# Redesigning a minibinder for a Micrococcales metal-binding domain protein

The target is a mycothiol-dependent maleylpyruvate isomerase metal-binding domain-containing protein from Micrococcales.

Target sequence: MDISALHTATEQLASYLSEVTSGDLTSPTPCEEWDVKNLYHHLLDENLAFAQALTGAPRAPDASPDFASVPPAGDMAHHGFDHAYRRTARDMEDAFASTDDESQVREVPGVPGARSIDDLYGMQLCDTVIHTWDLARTLGFEWEVDPTVAALVLRRLELLPGSARGTGKAFGQVRHAVTPDRSTIERILILSGRTPDE

Starting binder: MTREELLALYDELEAQLHPVLVRRRAYNIERMAAKRRRKAGGDIEAFNARIEALDAVLSEEVEPIIQPYKDQMAEVRAQLEALS

Predicted complex (target, then binder):
């Protein structure tokens, strides 16, 4: 597990979240059925769920966002949307960093079956990088991915079996050809079930 | 200023900033589209000129409007933190 690469990925996402305003919350994202508010709550809840599953610690009561309601929207906006994300991301990163045996198995809510800690790391790294694109696409940011992070994500996505894709699976179906002329960034998007910017 | 006054000021600054951010995003989207068309073998000189013009608008007109809002909003956040 490369925790420095995970931190680089979460900081990139945090930097985009720092540009979000309350007026953006109802904007649709490339994630089917999610607006920006839904994506944001997913990111927070996922960080908390992974941190808890890795350490066995209970989730902090005031860090558990409610998908069914806007958090006290003034409070979240007034701290910046990146603030809660950074806090939950640091907890999740610290949980991975404290692991002495990445082959150990954990169950995470929303993840089918028990997975090795290394598998969970790969899932969280990919999820972070891909959702950074979803947010960048929605808000008109150029998507930039650190080359080390991109290489790690691509290797993880290339190993996914076809049975792990589709409705109710970790990623959508691959809908475009991965040809030799595709860049690393384009390959990541295609293998995550997204459409490259062409 | 009271906590309520600071929250109201933040909300007003954010409401004024948001349409400028939307304008920045429109320019960024157009700039990225021009880069894609150039890569796809379009008129390289025309797309280079368009990208340069968009870069100039962003740096000379748009970002100078955004920065004072960001600075004021950061100051309001700092004052809210000091009250809590």
């Amino acid at each position: 597990m490369d925790i420095s690469a995970l931190h680089t990925a979460t900081e990139q996402l945090a930097s985009y979240l720092s540009e979000v305003t309350s007026g953006d919350l109802t904007s649709p994202t490339p994630c089917e059925e999610w607006d920006v508010k839904n994506l944001y709550h997913h990111l927070l809840d996922e960080n908390l769920a992974f941190a808890q599953a890795l350490t066995g610690a209970p989730r902090a009561p005031d860090a558990s966002p409610d998908f069914a309601s806007v958090p006290p929207a003034g409070d979240m906006a007034h701290h910046g949307f990146d603030h809660a994300y950074r806090r939950t991301a640091r907890d999740m990163e610290d949980a991975f960093a404290s692991t002495d045996d990445e082959s150990q198995v954990r169950e995470v809510p929303g993840v089918p079956g028990a997975r090795s800690i290394d598998d969970l790391y790969g899932m969280q790294l990919c999820d972070t990088v891909i959702h950074t694109w979803d947010l960048a696409r929605t808000l008109g940011f150029e998507w930039e991915v650190d080359p080390t992070v991109a290489a790690l994500v691509l290797r993880r996505l290339e190993l996914l079996p076809g049975s792990a894709r589709g409705t109710g699976k970790a990623f959508g179906q691959v809908r475009h050809a991965v040809t030799p002329d595709r860049s690393t960034i384009e390959r990541i998007l295609i293998l995550s079930g997204r459409t490259p910017d062409e | 200023m009271t906590r309520e006054e600071l929250l109201a000021l933040y909300d007003e600054l954010e409401a004024q900033l948001h349409p400028v951010l939307v304008r920045r995003r429109a320019y960024n989207i157009e700039r990225m589209a021009a880069k894609r068309r150039r890569k796809a073998g379009g008129d390289i000189e025309a797309f280079n000129a368009r990208i340069e013009a968009l870069d100039a608008v962003l740096s000379e007109e748009v970002e100078p409007i955004i920065q004072p809002y960001k600075d004021q909003m950061a100051e309001v956040r700092a004052q809210l933190e000091a009250l809590s």

Every structure and outcome here is computed rather than measured, so each effect on binding is a prediction.

## E14D, A56K and R77Q

Are E14D, A56K and R77Q together a gain or a loss for binding? Seemingly neither: the prediction is a wash. The starting binder remains the template, the best design so far and the one that receives the next replacements.

On the binder's first helix, the shorter D14 does what E14 does, resting against target T21 and S22 and hydrogen bonding to the side chain and backbone of S22. On the second helix, position 56 stays clear of the target. Q77 still lies against target H78 and H79, though it gives up the arginine's hydrogen bond to the backbone of target A77.

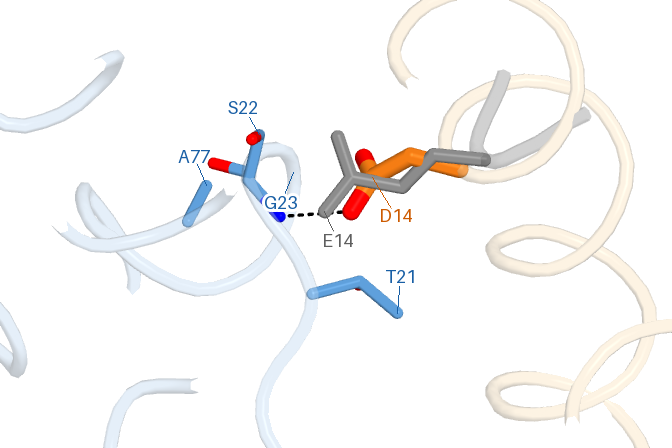
E14D beside target T21, S22, G23 and A77, with the old side chain in gray, the new one in orange and the target's residues in blue. In every panel, a dashed line is a polar contact in that particular model; the discussion ignores those that don't recur across predictions.

## Y10S, R31Y, K35R and K39N

What do Y10S, R31Y, K35R and K39N do to binding strength? It is predicted to stay about the same, and the template stands.

All four sit on the first helix. Binder Y10 leans on target A77 and H78 and hydrogen bonds to the A77 backbone, whereas serine hardly reaches them. Y31 loses the salt bridge to target E142, but R35 preserves its own, and position 39 stays out of contact. Binder R36 also gains a salt bridge to target D197, which may offset the losses.

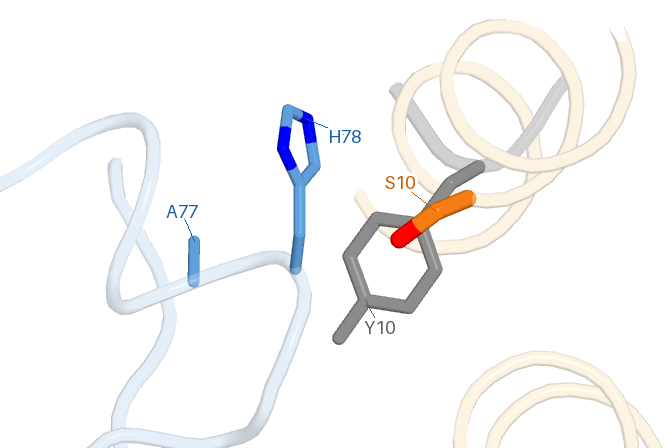
Y10S next to target A77 and H78.

## L7Y, E14D and L21A

Do L7Y, E14D and L21A help, hurt or make no difference? They help, by the prediction, and all three go into the new template.

Binder Y7 takes over the leucine's place against target H78, offering an aromatic ring to the histidine. D14 keeps the hydrogen bonds to target S22. Trimming binder L21 to alanine removes a glancing contact with target E19 and T21, while binder L17 and H18 now settle against T21. A closer fit there could explain the gain, but no single replacement can take the credit.

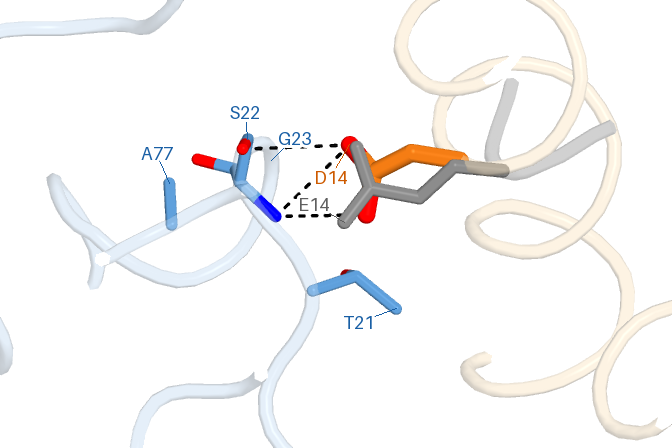
E14D with target T21, S22, G23 and A77.

## R24Q, R25Q and K35A

Do R24Q, R25Q and K35A make this a weaker binder? Yes, a far weaker one is predicted, and the template is unchanged.

In the template, binder R24 forms a salt bridge with target E19, R25 with target D24, and K35 with target E142. R25 also hydrogen bonds to the backbone of target L139 and lies across L139 and G140. The variant cannot be placed reliably on the target, so its contacts are unknown. Removing three positive charges that face acidic residues is the likely cause.

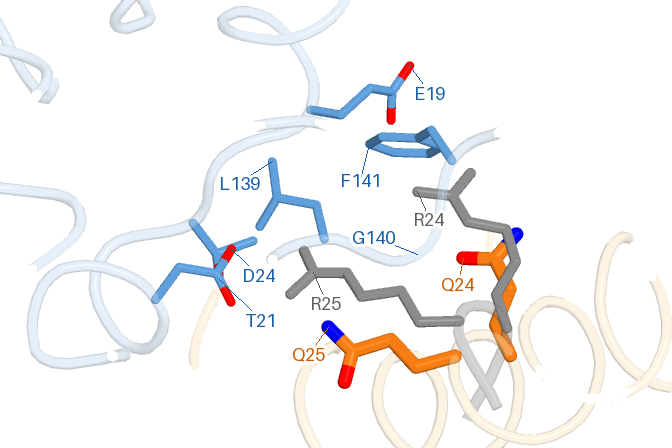
R25Q and R24Q, laid onto the template's pose, near target E19, D24, L139 and G140.

## Y7R, Y10F, R25V and K35R

Would Y7R, Y10F, R25V and K35R be a step backward? Yes, modelled binding worsens sharply, so none is kept.

Binder R7 still touches target H78, and R35 still pairs with target E142. F10 keeps the ring contacts but has no hydroxyl to offer the target's A77 backbone. V25 retains only a contact with target L139, losing the D24 salt bridge, the backbone hydrogen bond and the reach to G140. Since an earlier design tolerates both K35R and the loss of Y10, R25V is the leading suspect.

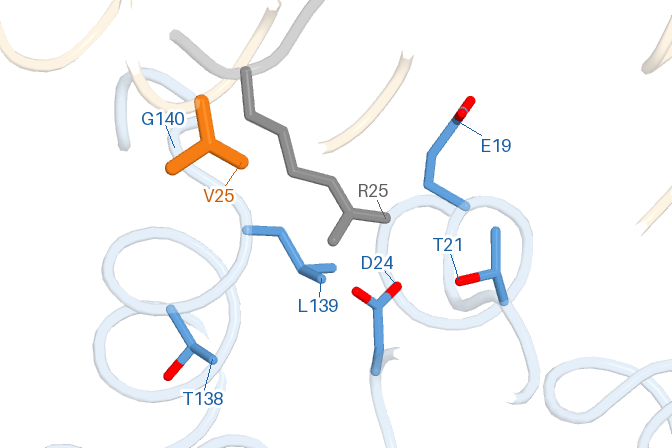
R25V among target T21, D24, L139 and G140.

## R25N, R36P and L80N

Is the design with R25N, R36P and L80N a gain or a loss? It appears to be a large loss in predicted binding, and the template stays.

No dependable binding arrangement emerges. Asparagine lacks the length and charge that let binder R25 span target D24 and L139. Proline replaces R36, which rests against target D197 and E198, and may distort the first helix. Binder L80, on the second helix, only grazes target H78, so it has less contact to lose.

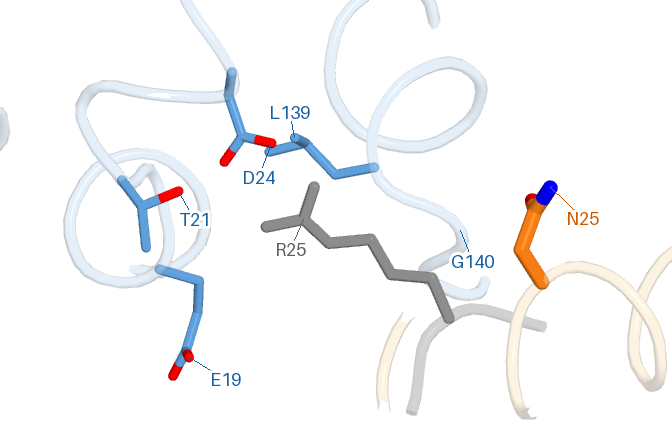
R25N, laid onto the template's pose, near target D24, L139 and G140.

## Y7I, Y10N, H18Y and N28H

How do Y7I, Y10N, H18Y and N28H affect binding strength? It decreases in the prediction, and these replacements are dropped.

Binder I7 keeps a contact with target H78, but N10 only brushes A77 and H78 and loses the backbone hydrogen bond. Y18 covers target T21, G23 and D24 as the histidine does, without its hydrogen bond to T21. At binder position 28, the contact shifts from target G140 to F141. The lost hydrogen bonds and the removal of both rings near H78 may add up.

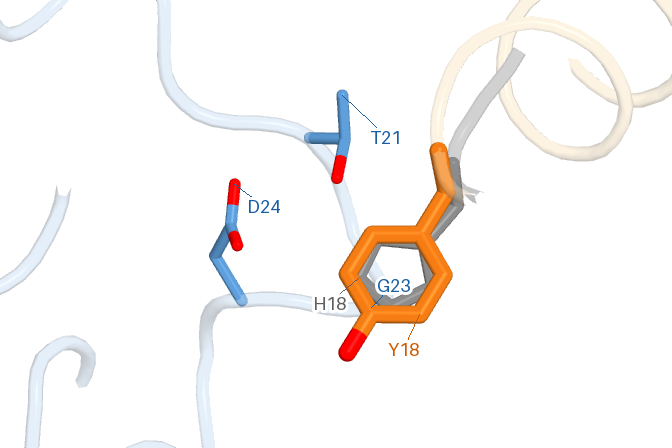
H18Y against target T21, G23 and D24.

## H18N, R24Y, R77Q and L80Y

Are H18N, R24Y, R77Q and L80Y helpful, harmful or neutral? They are computed to hurt badly, leaving the template in place.

Binder Y24 loses the salt bridge to target E19 and finds no lasting substitute. N18 hydrogen bonds to target T21, S22 and G23 but lacks the ring's surface contact. Q77 adds a hydrogen bond to the target's H79 backbone, and Y80 remains at the fringe of H78. Elsewhere, binder Y10, D14 and R25 all shed contacts. The new hydrogen bonds apparently cannot make up for the missing charge pair and looser fit.

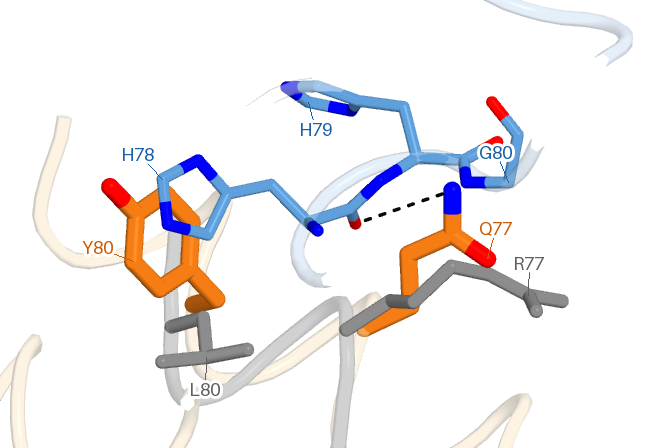
R77Q and L80Y beside target H78, H79 and G80.

## Y7L, D14Q, I29R and K35I

Is the binder weaker with Y7L, D14Q, I29R and K35I? Yes, it is expected to be much weaker, and nothing carries forward.

Binder L7 still meets target H78, and Q14 keeps the hydrogen bonds to S22. R29 even reaches further than isoleucine, bonding to the target's T138 backbone and lying against G140. However, I35 cannot pair with target E142, binder L17 leaves T21, and R25 leaves G140. The lost salt bridge may matter, as may a longer side chain at 14 shifting the helix.

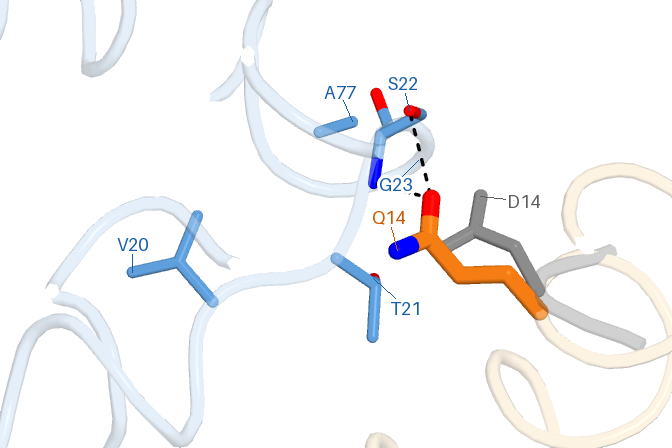
D14Q near target T21, S22, G23 and A77.

## D11Y, L17G, R25K and R77K

Would D11Y, L17G, R25K and R77K set the binder back? Yes, predicted binding falls steeply, and the template holds.

The variant has no trustworthy placement on the target. In the template, binder D11 hydrogen bonds to target H78, L17 rests on T21, and R77 lies against H79. Glycine removes the side chain at 17 and tends to destabilize helices. K25 keeps the positive charge but lacks arginine's broad, flat tip, which may be needed to engage target D24 and L139 together. With four replacements at once, that remains an inference.

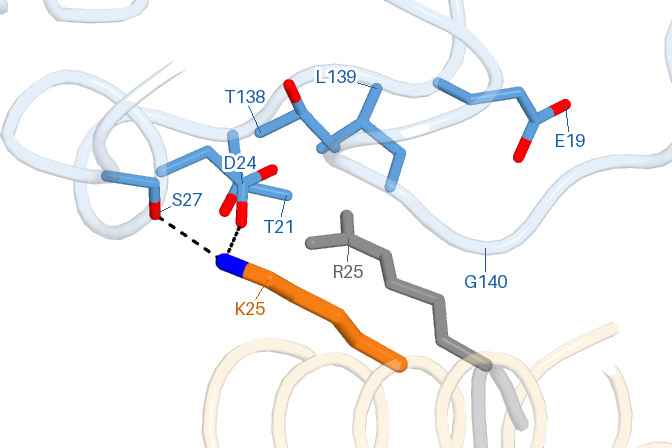
R25K near target D24, T138, L139 and G140.

## Y7F, R25F and R31H

Do Y7F, R25F and R31H add up to a gain or a loss? Seemingly a heavy loss of modelled binding, so the template is retained.

Again the binder's position is too uncertain to read contacts from. F7 preserves the ring that faces target H78. H31 removes an arginine that pairs with target E142, a bridge an earlier design gives up without apparent cost. That points toward F25, which has bulk but can supply neither a charge for target D24 nor a hydrogen bond for L139.

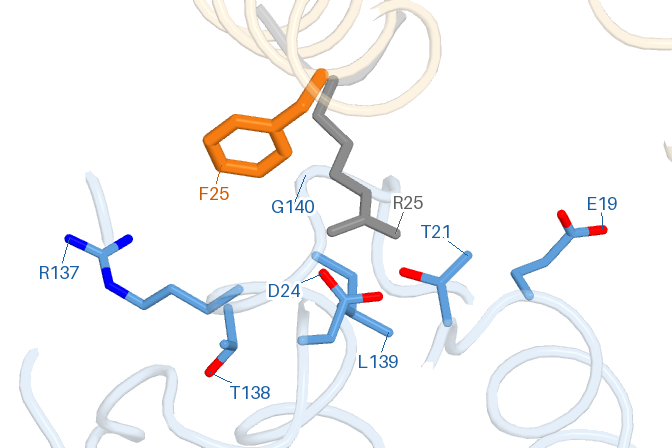
R25F, laid onto the template's pose, near target D24, L139 and G140.

## K35H, R36E and R77N

What is the impact of K35H, R36E and R77N? Computed binding strength goes down, and the template is kept.

Binder H35 only skims target E142, where lysine makes a salt bridge. E36 loses the arginine's contacts with target D197 and E198, plausibly because like charges repel. N77 stays against target H79 and adds a hydrogen bond to its backbone. The decline most likely reflects less positive charge facing an acidic part of the target.

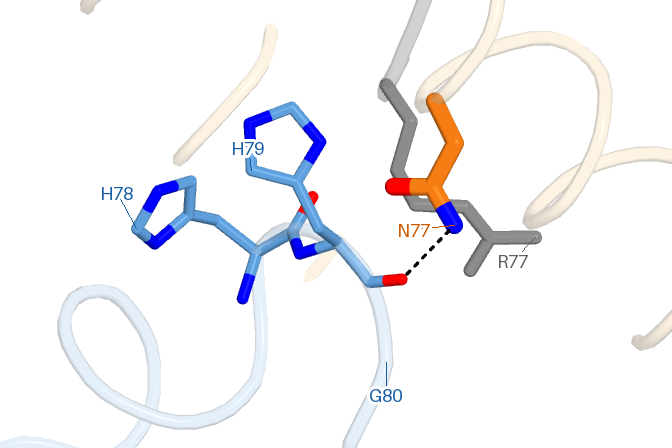
R77N beside target H78, H79 and G80.

## Y10A, D14E, L17R and M32L

Do Y10A, D14E, L17R and M32L help or hurt, or are they neutral? They are predicted to hurt a great deal, and none is adopted.

Binder A10 touches target H78 but loses A77. E14 keeps the S22 hydrogen bonds, and L32 lies along target G140 to E142 much as methionine does. R17 trades leucine's steady contact with target T21 for faint ones along S18 to T21. Binder H18 also slips off target D24, and R25 off G140. This suggests a poorly seated helix, though the contacts do not single out a cause.

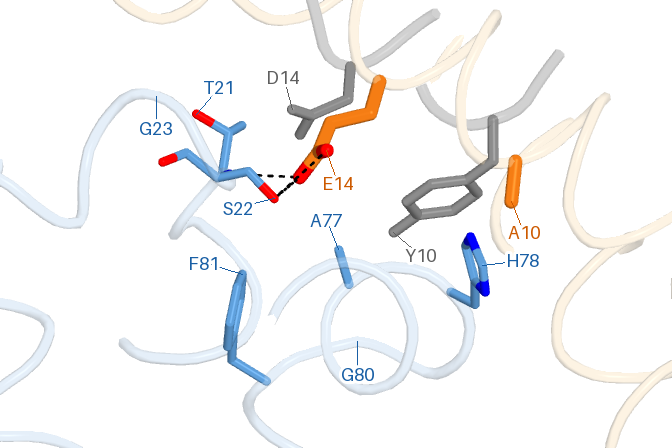
D14E and Y10A near target T21, S22, A77 and H78.

## D14S, R31Q, R36I and L80M

Do D14S, R31Q, R36I and L80M weaken the binder? Yes, greatly, according to the prediction, so the template does not change.

Binder S14 seems too short for the job: the hydrogen bonds to target S22 vanish. Q31 and I36 lose their contacts with the target's acidic E142, D197 and E198, and binder Y10 loses its bond to the A77 backbone. M80 makes firmer contact with target H78, apparently too little to compensate.

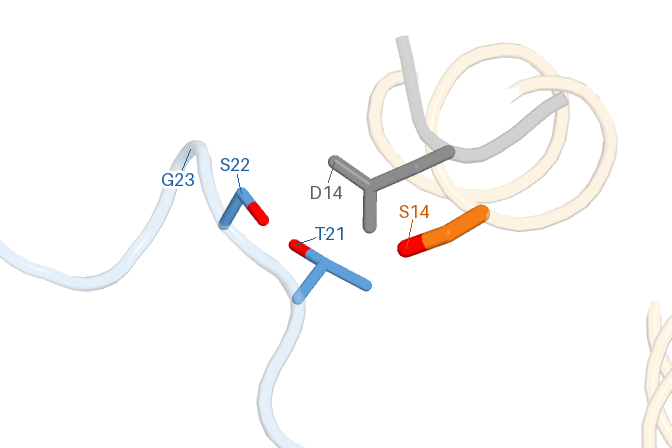
D14S next to target T21, S22 and G23.

## Q16E, P19V, D55T and I65V

Would Q16E, P19V, D55T and I65V be a step backward? No, they are a predicted step forward, and all four join the template.

None of these binder positions holds a contact with the target before or after, so direct contacts do not explain the gain. Removing the proline at 19 may let the first helix form more regularly around H18, which gains a hydrogen bond to target D24. The improvement comes even though binder R31 loses its salt bridge to target E142 and R36 moves off E198.

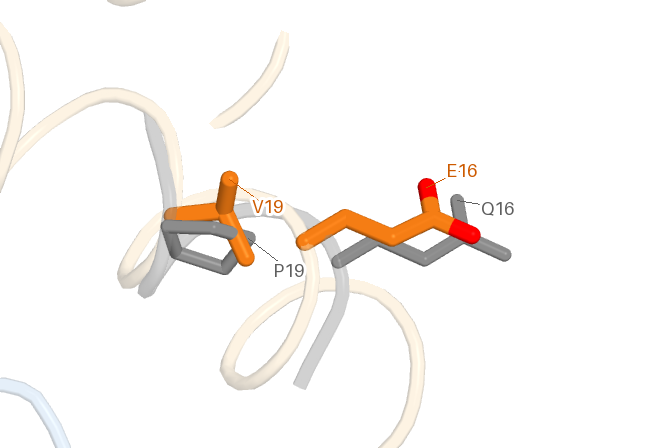
Q16E and P19V, with no target residue close enough to be drawn.

## What this target wants from a binder

The best design carries L7Y, E14D, Q16E, P19V, L21A, D55T and I65V. It is predicted to bind far better than the starting binder, with a confidently modelled interface.

Final binder: MTREELYALYDELDAELHVVAVRRRAYNIERMAAKRRRKAGGDIEAFNARIEALTAVLSEEVEPVIQPYKDQMAEVRAQLEALS

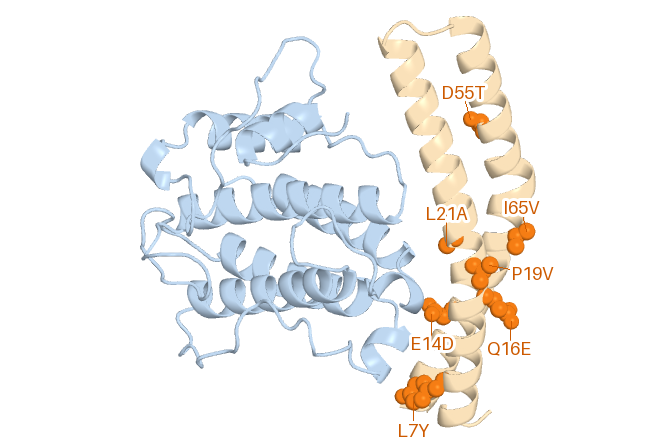
The final complex, with the target in pale blue, the binder in pale orange and side chains that differ from the start as orange spheres.

The predictions favor positive side chains facing the target's acidic residues. The strongest case is binder R25, which links target D24 to L139 and G140. Every design replacing it fares far worse, even with lysine, although other replacements always come along. Binder R24 and K70 pair with target E19, and lysine or arginine at 35 pairs with E142, while R31 appears dispensable. Binder N28 and M32 cover the target's loop around G140.

Around target T21 to D24, the predictions favor a close fit: aspartate at binder position 14 to hydrogen bond with S22, leucine at 17 against T21, and histidine at 18 for both surface contact and hydrogen bonds. Target H78 is met by binder Y7, Y10, D11 and R77, with Y7 also bonding to target D75 in the final design. This patch seems more forgiving, since designs containing Y10S or R77Q can hold level.

The modelled results argue against stripping positive charge from binder positions 24, 25 and 35, placing an acid at 36, or shrinking position 14 to serine. They may also favor keeping proline out of the middle of the first helix, even where it never touches the target.